Student: The target is the periplasmic heavy metal sensor from a Xanthomonadales bacterium.

Target sequence: MKWLYLSMLLPVIAVAGPEQSPYSGQQSRPIKALSASQVKAYLEGQGMGYAKPAELNHYPGPRHVLELAGQLKLSASQLRQTRETERRMKESASALGAQLVELERSLDEAFASGQIDDDSLAGKIMQIAELDGQIRLAHLAAHLEMRRLLSSEQIVLYDQLRGYGSRHSREDHPSHEGAGHSH

Starting minibinder: SSDEERKRRRELRIYLEILEELLPRVEEKMRRVAAARAAGDNSEAIRESRRHNQQSYDVRMREKRWTEAELAR

A model of the two together, with the target as the first chain:
Amino acid sequence: MKWLYLSMLLPVIAVAGPEQSPYSGQQSRPIKALSASQVKAYLEGQGMGYAKPAELNHYPGPRHVLELAGQLKLSASQLRQTRETERRMKESASALGAQLVELERSLDEAFASGQIDDDSLAGKIMQIAELDGQIRLAHLAAHLEMRRLLSSEQIVLYDQLRGYGSRHSREDHPSHEGAGHSH
Amino acid sequence: SSDEERKRRRELRIYLEILEELLPRVEEKMRRVAAARAAGDNSEAIRESRRHNQQSYDVRMREKRWTEAELAR
């Protein structure tokens, strides 16, 4: 163990410095489990990674389909349906996300006040888990809708444009087994 | 400590700002849905949108009131 360069003021700093919790600095949050950016993401109905299993397995998302609509050559009917799918997904996820944020605050308040026991904890956690599952479902269901709406050629091109299939467009074609993931 | 209390109050103000920034977006959606219903649209899509927007509004208002109460303490 040597820090004889500048006498290991470096290792002494590393050793002498107290190990900090990864939670250090978060104790002042109104909802200690959620950052401000996570709160905003939930309230806006942002994806937050919930749809990653669909997105990366050839089930395009409505938001990015809209962004690529010209390149994908969406028909007028496909464009209208994609806008509606995206709208429904965002409104549902935003409403559920608001409930999740409120429930996480309620849990934080229960611990802060000491008014929590095994039964009330289990109840709150089950409600949080249910809301989380519903948010995930809102996002994943929108990806299922997009897979049914788009042609196989459009899906392959989507993956290429998004950078998922830049080397192999046809081997990653979503038509194999993909529909079985979500149910 | 007073430093921890100042940090908490800053975080509460950030939370309040987020709630206030997003609330008008929900209110605008509620107005558009109300207009569609007044024009005779009773579709399931409109009913779903009304339920979700109302829920979003109600939760945000509860959280806003809680935050304001915390800042007043």
């Amino acid at each position: 163990m040597k820090w004889l360069y500048l006498s290991m003021l470096l290792p002494v700093i590393a050793v002498a410095g107290p190990e900090q919790s990864p939670y250090s600095g978060q104790q002042s949050r109104p909802i200690k489990a959620l950052s401000a950016s996570q709160v905003k993401a939930y309230l806006e109905g942002q994806g937050m990674g919930y749809a990653k299993p669909a997105e990366l397995n050839h089930y395009p998302g409505p938001r990015h389909v809209l962004e690529l609509a010209g390149q994908l050559k969406l028909s007028a009917s496909q464009l209208r349906q994609t806008r509606e799918t995206e709208r429904r997904m965002k409104e549902s996820a935003s409403a559920l996300g608001a409930q999740l944020v409120e429930l996480e605050r309620s849990l934080d308040e229960a611990f802060a006040s000491g008014q929590i026991d095994d039964d009330s904890l289990a109840g709150k956690i089950m409600q949080i888990a249910e809301l989380d599952g519903q948010i995930r479902l809102a996002h994943l269901a929108a990806h299922l809708e997009m897979r049914r709406l788009l042609s196989s050629e459009q899906i392959v091109l989507y993956d290429q444009l998004r950078g998922y299939g830049s080397r192999h467009s046809r081997e990653d074609h979503p038509s194999h087994e993909g529909a079985g993931h979500s149910h | 400590s007073s430093d921890e209390e100042r940090k908490r109050r800053r975080e509460l103000r950030i939370y309040l700002e987020i709630l206030e920034e997003l609330l008008p977006r929900v209110e605008e959606k509620m107005r558009r849905v109300a207009a569609a219903r007044a024009a005779g649209d009773n579709s399931e899509a409109i009913r779903e949108s009304r339920r979700h927007n109302q829920q979003s509004y109600d939760v945000r208002m509860r959280e806003k009131r809680w935050t304001e109460a915390e800042l007043a303490r």

Tutor: The structures and binding effects we discuss may be plausible, but they are all computed and none is measured.

Student: The first candidate changes the binder's first helix with I18Q and K29L. How does it fare?

Tutor: It comes out far behind in the prediction, so the starting design remains the parent, the best design so far. I18 rests against target A36 and K40, while K29 only grazes target E91. The candidate has no reliable placement, so its contacts are unknown. Polar glutamine may suit that patch less than isoleucine, but the two changes cannot be separated.

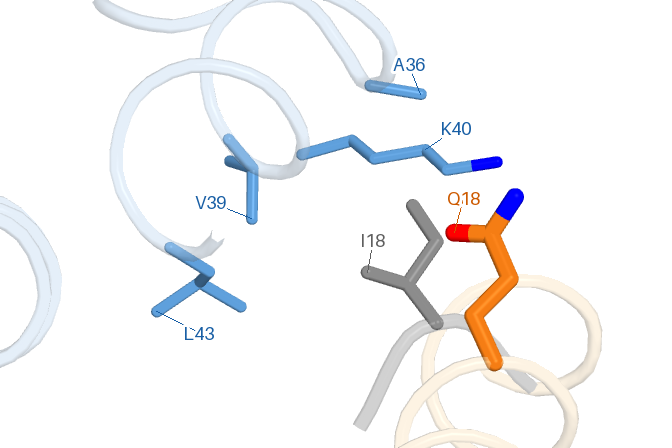
I18Q is overlaid on the parent's pose near target A36, V39, K40 and L43, with the old side chain gray, the new one orange and target residues blue. Here and below, any dashes link polar atoms that lie close in one sampled model; the text follows the consensus of the predictions, so the two can differ.

Student: What about H52N, in the second helix?

Tutor: Predicted affinity increases, and this becomes the parent. Histidine lies against target E91, S92 and A95; asparagine keeps E91 and A95 and lets go of S92. A smaller polar group may fit more comfortably here, though no new contact accounts for the gain.

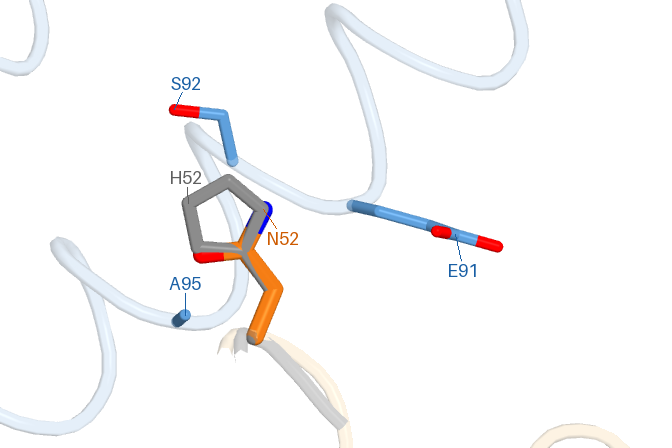
H52N is shown with target E91, S92 and A95.

Student: And E21W with E48D?

Tutor: That pair is predicted to diminish binding sharply and is dropped. Binder E21 forms a salt bridge with target K40, and E48 just brushes target R88. No dependable pose emerges afterward. Tryptophan cannot supply the negative charge for that bridge, a plausible cost, although E48D may contribute.

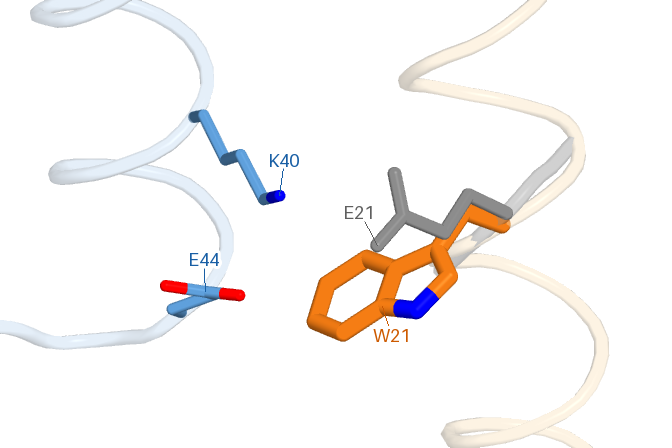
E21W is laid onto the parent's pose beside target K40 and E44.

Student: What does S56T do?

Tutor: It comes out behind in the prediction, and serine stays. Both side chains hydrogen-bond to the backbone of target A95, so the added methyl group brings no new partner. Elsewhere, binder E21 now sits near the like-charged target E44, which might be unfavorable, but the contacts give no firm explanation.

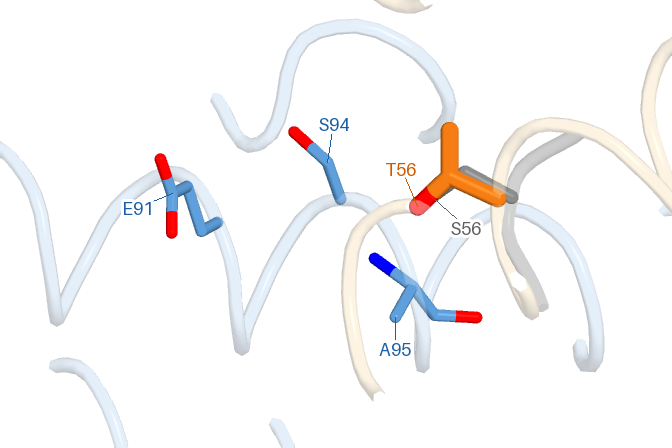
S56T appears with target E91, S94 and A95.

Student: How about V59I together with E63R?

Tutor: Predicted affinity decreases steeply, so neither is kept. Binder E63 has a salt bridge with target R105, despite lying near the negative target E102. Arginine replaces that bridge with two positive charges side by side. At binder position 59, isoleucine keeps target A98 but trades E102 for Q99. Binder Y15 also loses target V101, and R60 its hydrogen bond to target S94. Charge repulsion is a likely contributor, though it is not isolated.

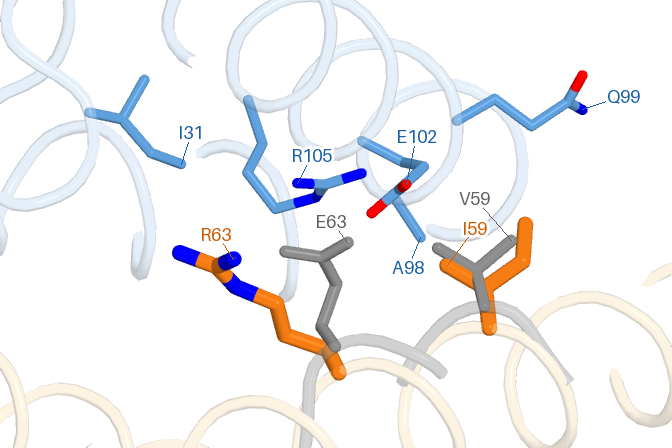
E63R and V59I are drawn with target I31, A98, Q99, E102 and R105.

Student: Next is E11D with R60F.

Tutor: Together they are predicted to boost binding, and both enter the parent. Binder E11 lies along the target loop at S28, R29 and P30; the shorter aspartate meets only S28, but hydrogen-bonds to it. Binder R60 touches target L43 and hydrogen-bonds to its backbone and to S94. Phenylalanine gives up those bonds and nestles against L43 and A98, nonpolar neighbors that plausibly suit an aromatic ring. Binder R8 also moves away from the like-charged target K32, while L12 loses target P30. The credit belongs to the pair.

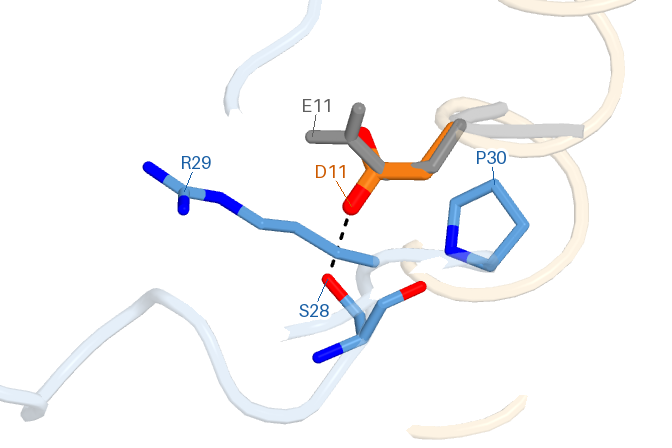
E11D is shown beside target S28, R29 and P30.

Student: What happens with Y15W and L19A?

Tutor: The candidate falls far behind in the prediction and is set aside. Binder Y15 sits among target P30, I31, V39 and V101, a hydrophobic cluster, whereas L19 has only a glancing contact with target L43. The new complex cannot be placed with confidence. Tryptophan may be too large for that site, or trimming L19 may weaken the support around it.

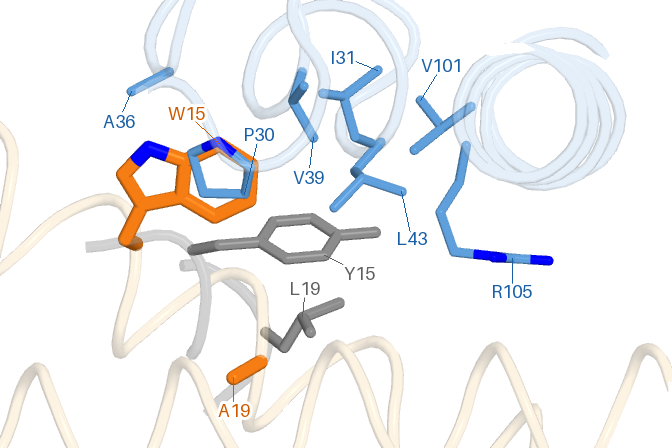
Y15W and L19A are overlaid on the parent's pose among target P30, I31, A36, V39, L43, V101 and R105.

Student: And E63Y on its own?

Tutor: Predicted affinity decreases greatly, so glutamate stays. Tyrosine reaches target I31, V39, L43 and V101 and still touches R105, but the salt bridge is gone. Binder Y15 loses target I31, and D11 loses target S28. I infer that the ring intrudes on the site Y15 already occupies. A longer list of neighbors need not mean a better fit.

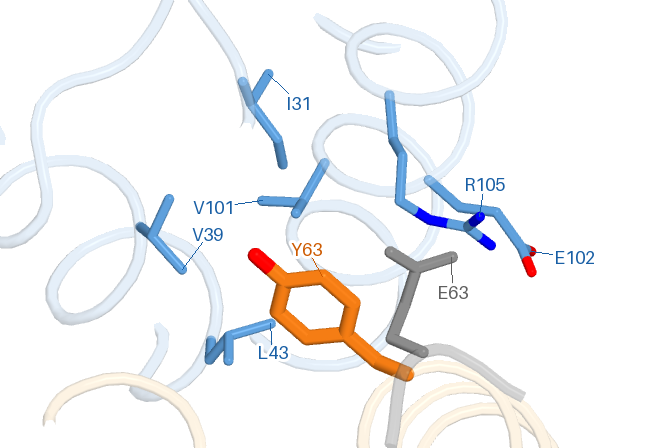
E63Y is drawn with target I31, V39, L43, V101, E102 and R105.

Student: What about I18M with E48D?

Tutor: This is predicted to diminish binding substantially, and the parent stands. At binder position 18, methionine keeps target K40 but shifts from A36 to V39. At 48, aspartate loses the faint contact with target R88. Binder Y15 also comes away from target V101. Flexible methionine may fit less snugly than branched isoleucine, but E48D could matter as well.

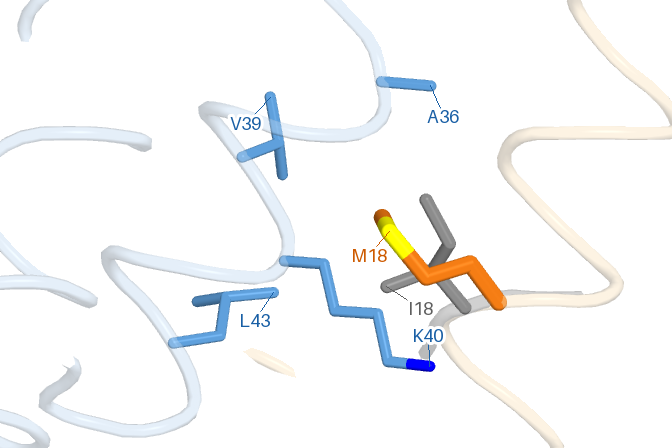
I18M appears with target A36, V39, K40 and L43.

Student: How does V59L do alone?

Tutor: It comes out a long way behind in the prediction, and valine is retained. Leucine keeps valine's contacts with target A98 and E102 and adds Q99. However, binder Y15 loses target I31 and V101, and binder E63 no longer rests against target E102. The extra bulk may prop the helices away from their best seating.

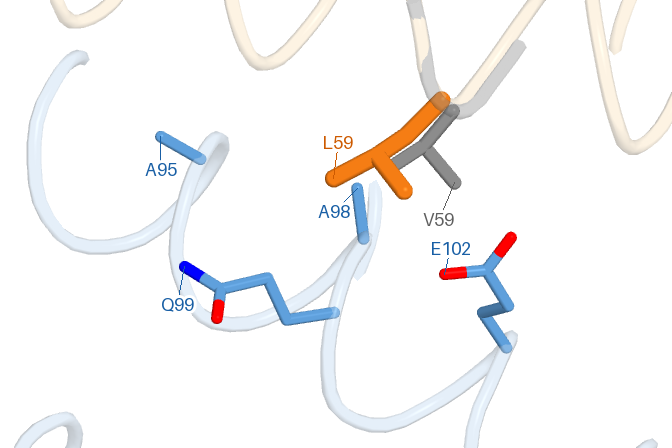
V59L is shown with target A95, A98, Q99 and E102.

Student: Now N53H and Q55I?

Tutor: Predicted affinity decreases sharply, and the pair is discarded. In the parent, binder N53 skims target E91, and Q55 lies against target A95 and Q99. The candidate yields no trustworthy pose, so the contacts cannot say which change is responsible.

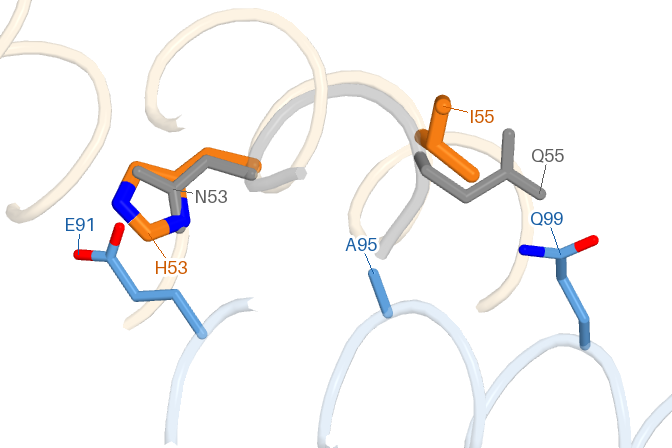
Q55I and N53H are laid onto the parent's pose near target E91, A95 and Q99.

Student: And Q55I paired with E28A?

Tutor: This comes out ahead in the prediction and becomes the parent. Isoleucine touches the same target residues as glutamine, A95 and Q99, and its nonpolar surface may cover them better. Binder position 28 has no lasting target contact before or after, though alanine generally favors a helix. Binder L12 regains target P30, and R8 is again near target K32. Neither change is isolated, but isoleucine can evidently be accommodated, which casts suspicion on N53H in the previous candidate.

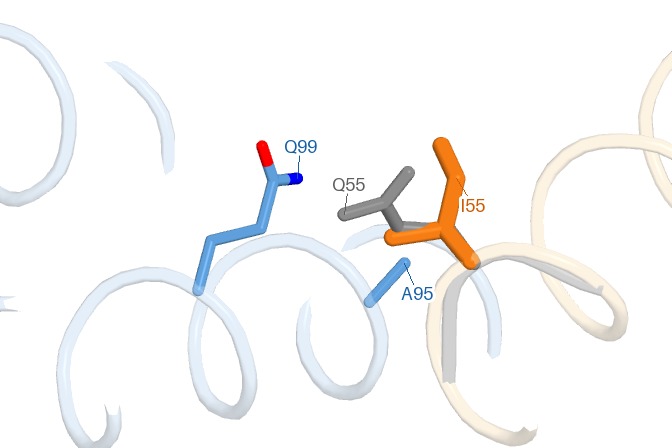
Q55I is drawn beside target A95 and Q99.

Student: What does R10H do?

Tutor: It is predicted to diminish binding severely, so arginine stays. Binder R10 makes only marginal contact with target S28, yet the histidine version has no reliable placement. The contacts do not explain this. Arginine might help stabilize the binder's own helix, but that is a guess.

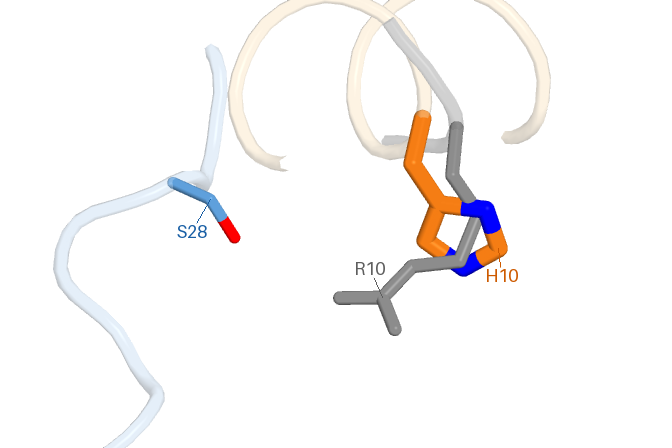
R10H is overlaid on the parent's pose next to target S28.

Student: How about I55V with E63V?

Tutor: Predicted affinity decreases, and neither is carried forward. At binder position 55, valine still meets target A95 and Q99. At 63, it hardly reaches target E102 and loses the salt bridge with R105. Binder D11 also slips from target S28 to P30. The missing bridge is a plausible cause, since every replacement for E63 so far removes it, although I55V may share the cost.

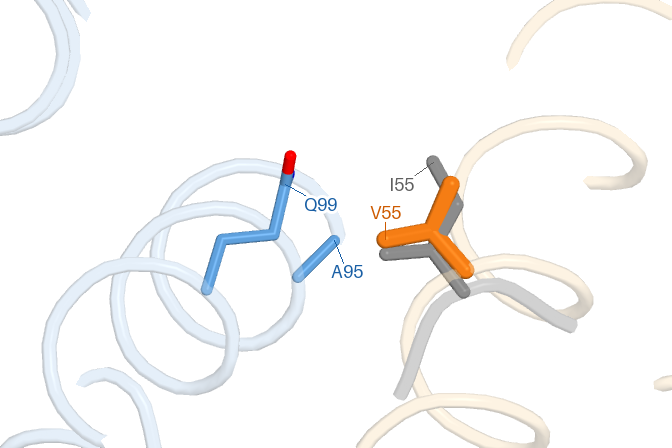
I55V is shown with target A95 and Q99.

Student: What does S56T do in the present parent?

Tutor: Predicted affinity is essentially unchanged, and the parent keeps serine. Here S56 only brushes target S94, A95 and A98, while threonine hydrogen-bonds to the A95 backbone. Earlier, serine already made that bond, so threonine may now have something to offer that offsets a cost. The effect of a change can depend on the surrounding design.

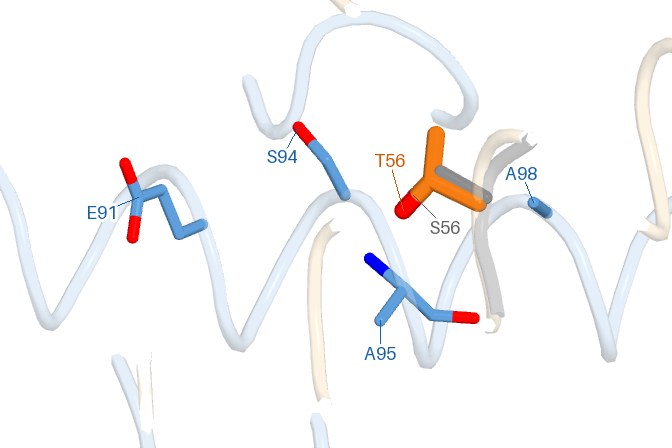
S56T appears with target E91, S94, A95 and A98.

Student: And L12Q with V59R?

Tutor: They come out far behind in the prediction and are dropped. Binder L12 rests on target P30, and V59 fits against target A98, Q99 and E102. No credible pose is found for the candidate. Both changes replace nonpolar contacts with polar side chains. Arginine could in principle pair with E102, but its size may be a problem where even leucine fares poorly.

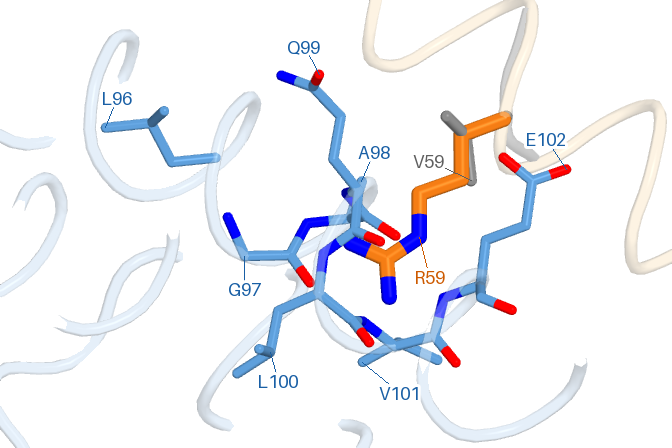
V59R is laid onto the parent's pose along target L96 to E102.

Student: What about L19A with R62K?

Tutor: The pair is predicted to diminish binding, so the parent stands. At binder position 62, lysine preserves arginine's salt bridge with target E102. At 19, alanine loses the light touch on target L43. Meanwhile, binder Y15 gives up target V101 and gains A36, and D11 leaves target S28 for P30. With the bridge intact, I suspect L19 helps position Y15, but neither change is tested alone.

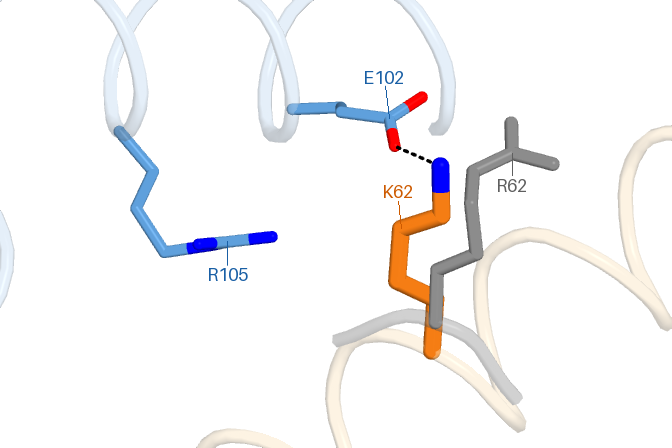
R62K is drawn with target E102 and R105.

Student: Which design is best overall?

Tutor: The one carrying E11D, E28A, H52N, Q55I and R60F. It comes out far ahead of the start in the prediction, with a confidently modelled interface.

Final sequence: SSDEERKRRRDLRIYLEILEELLPRVEAKMRRVAAARAAGDNSEAIRESRRNNQISYDVFMREKRWTEAELAR

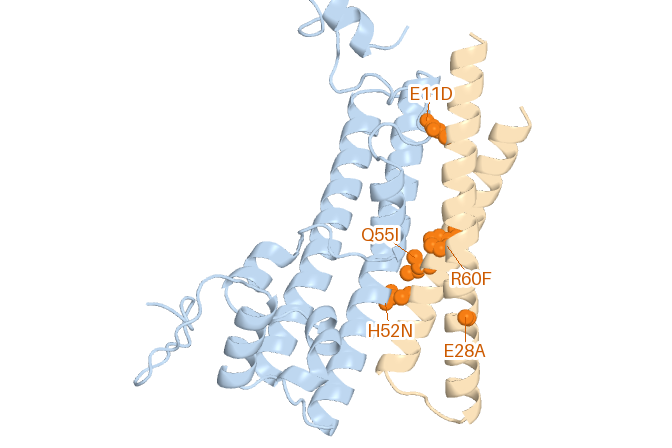
The final complex shows the target in pale blue and the binder in pale orange, with side chains that differ from the start as orange spheres.

Student: So what does this target want from a binder?

Tutor: The predictions favor a closely fitted nonpolar center. Binder Y15 sits among target P30, I31, V39 and V101, and several candidates that fall behind disturb those contacts. Around it, binder L12 covers target P30, I18 meets A36 and K40, and L22 meets L43. On the second helix, the favored design has a small valine at 59, phenylalanine at 60 against target L43 and A98, and isoleucine at 55 over target A95 and Q99, though the last two each arrive with another change.

Matched charges surround that center: binder E21 with target K40, R25 with target E44, R62 with target E102, and E63 with target R105. Short polar side chains serve the edges, with binder D11 at target S28, S49 at target R87 and E91, and N52 against target E91 and A95. Binder W66 lies against target P30 and R105 and hydrogen-bonds to E109.

The predictions argue against extra bulk at binder position 59 and against giving up the glutamate at 63. Less certainly, since the evidence comes from paired changes, they disfavor enlarging Y15, replacing I18 or E21, and trimming L19. They also favor keeping R10, so a residue with little target contact is not automatically free to change.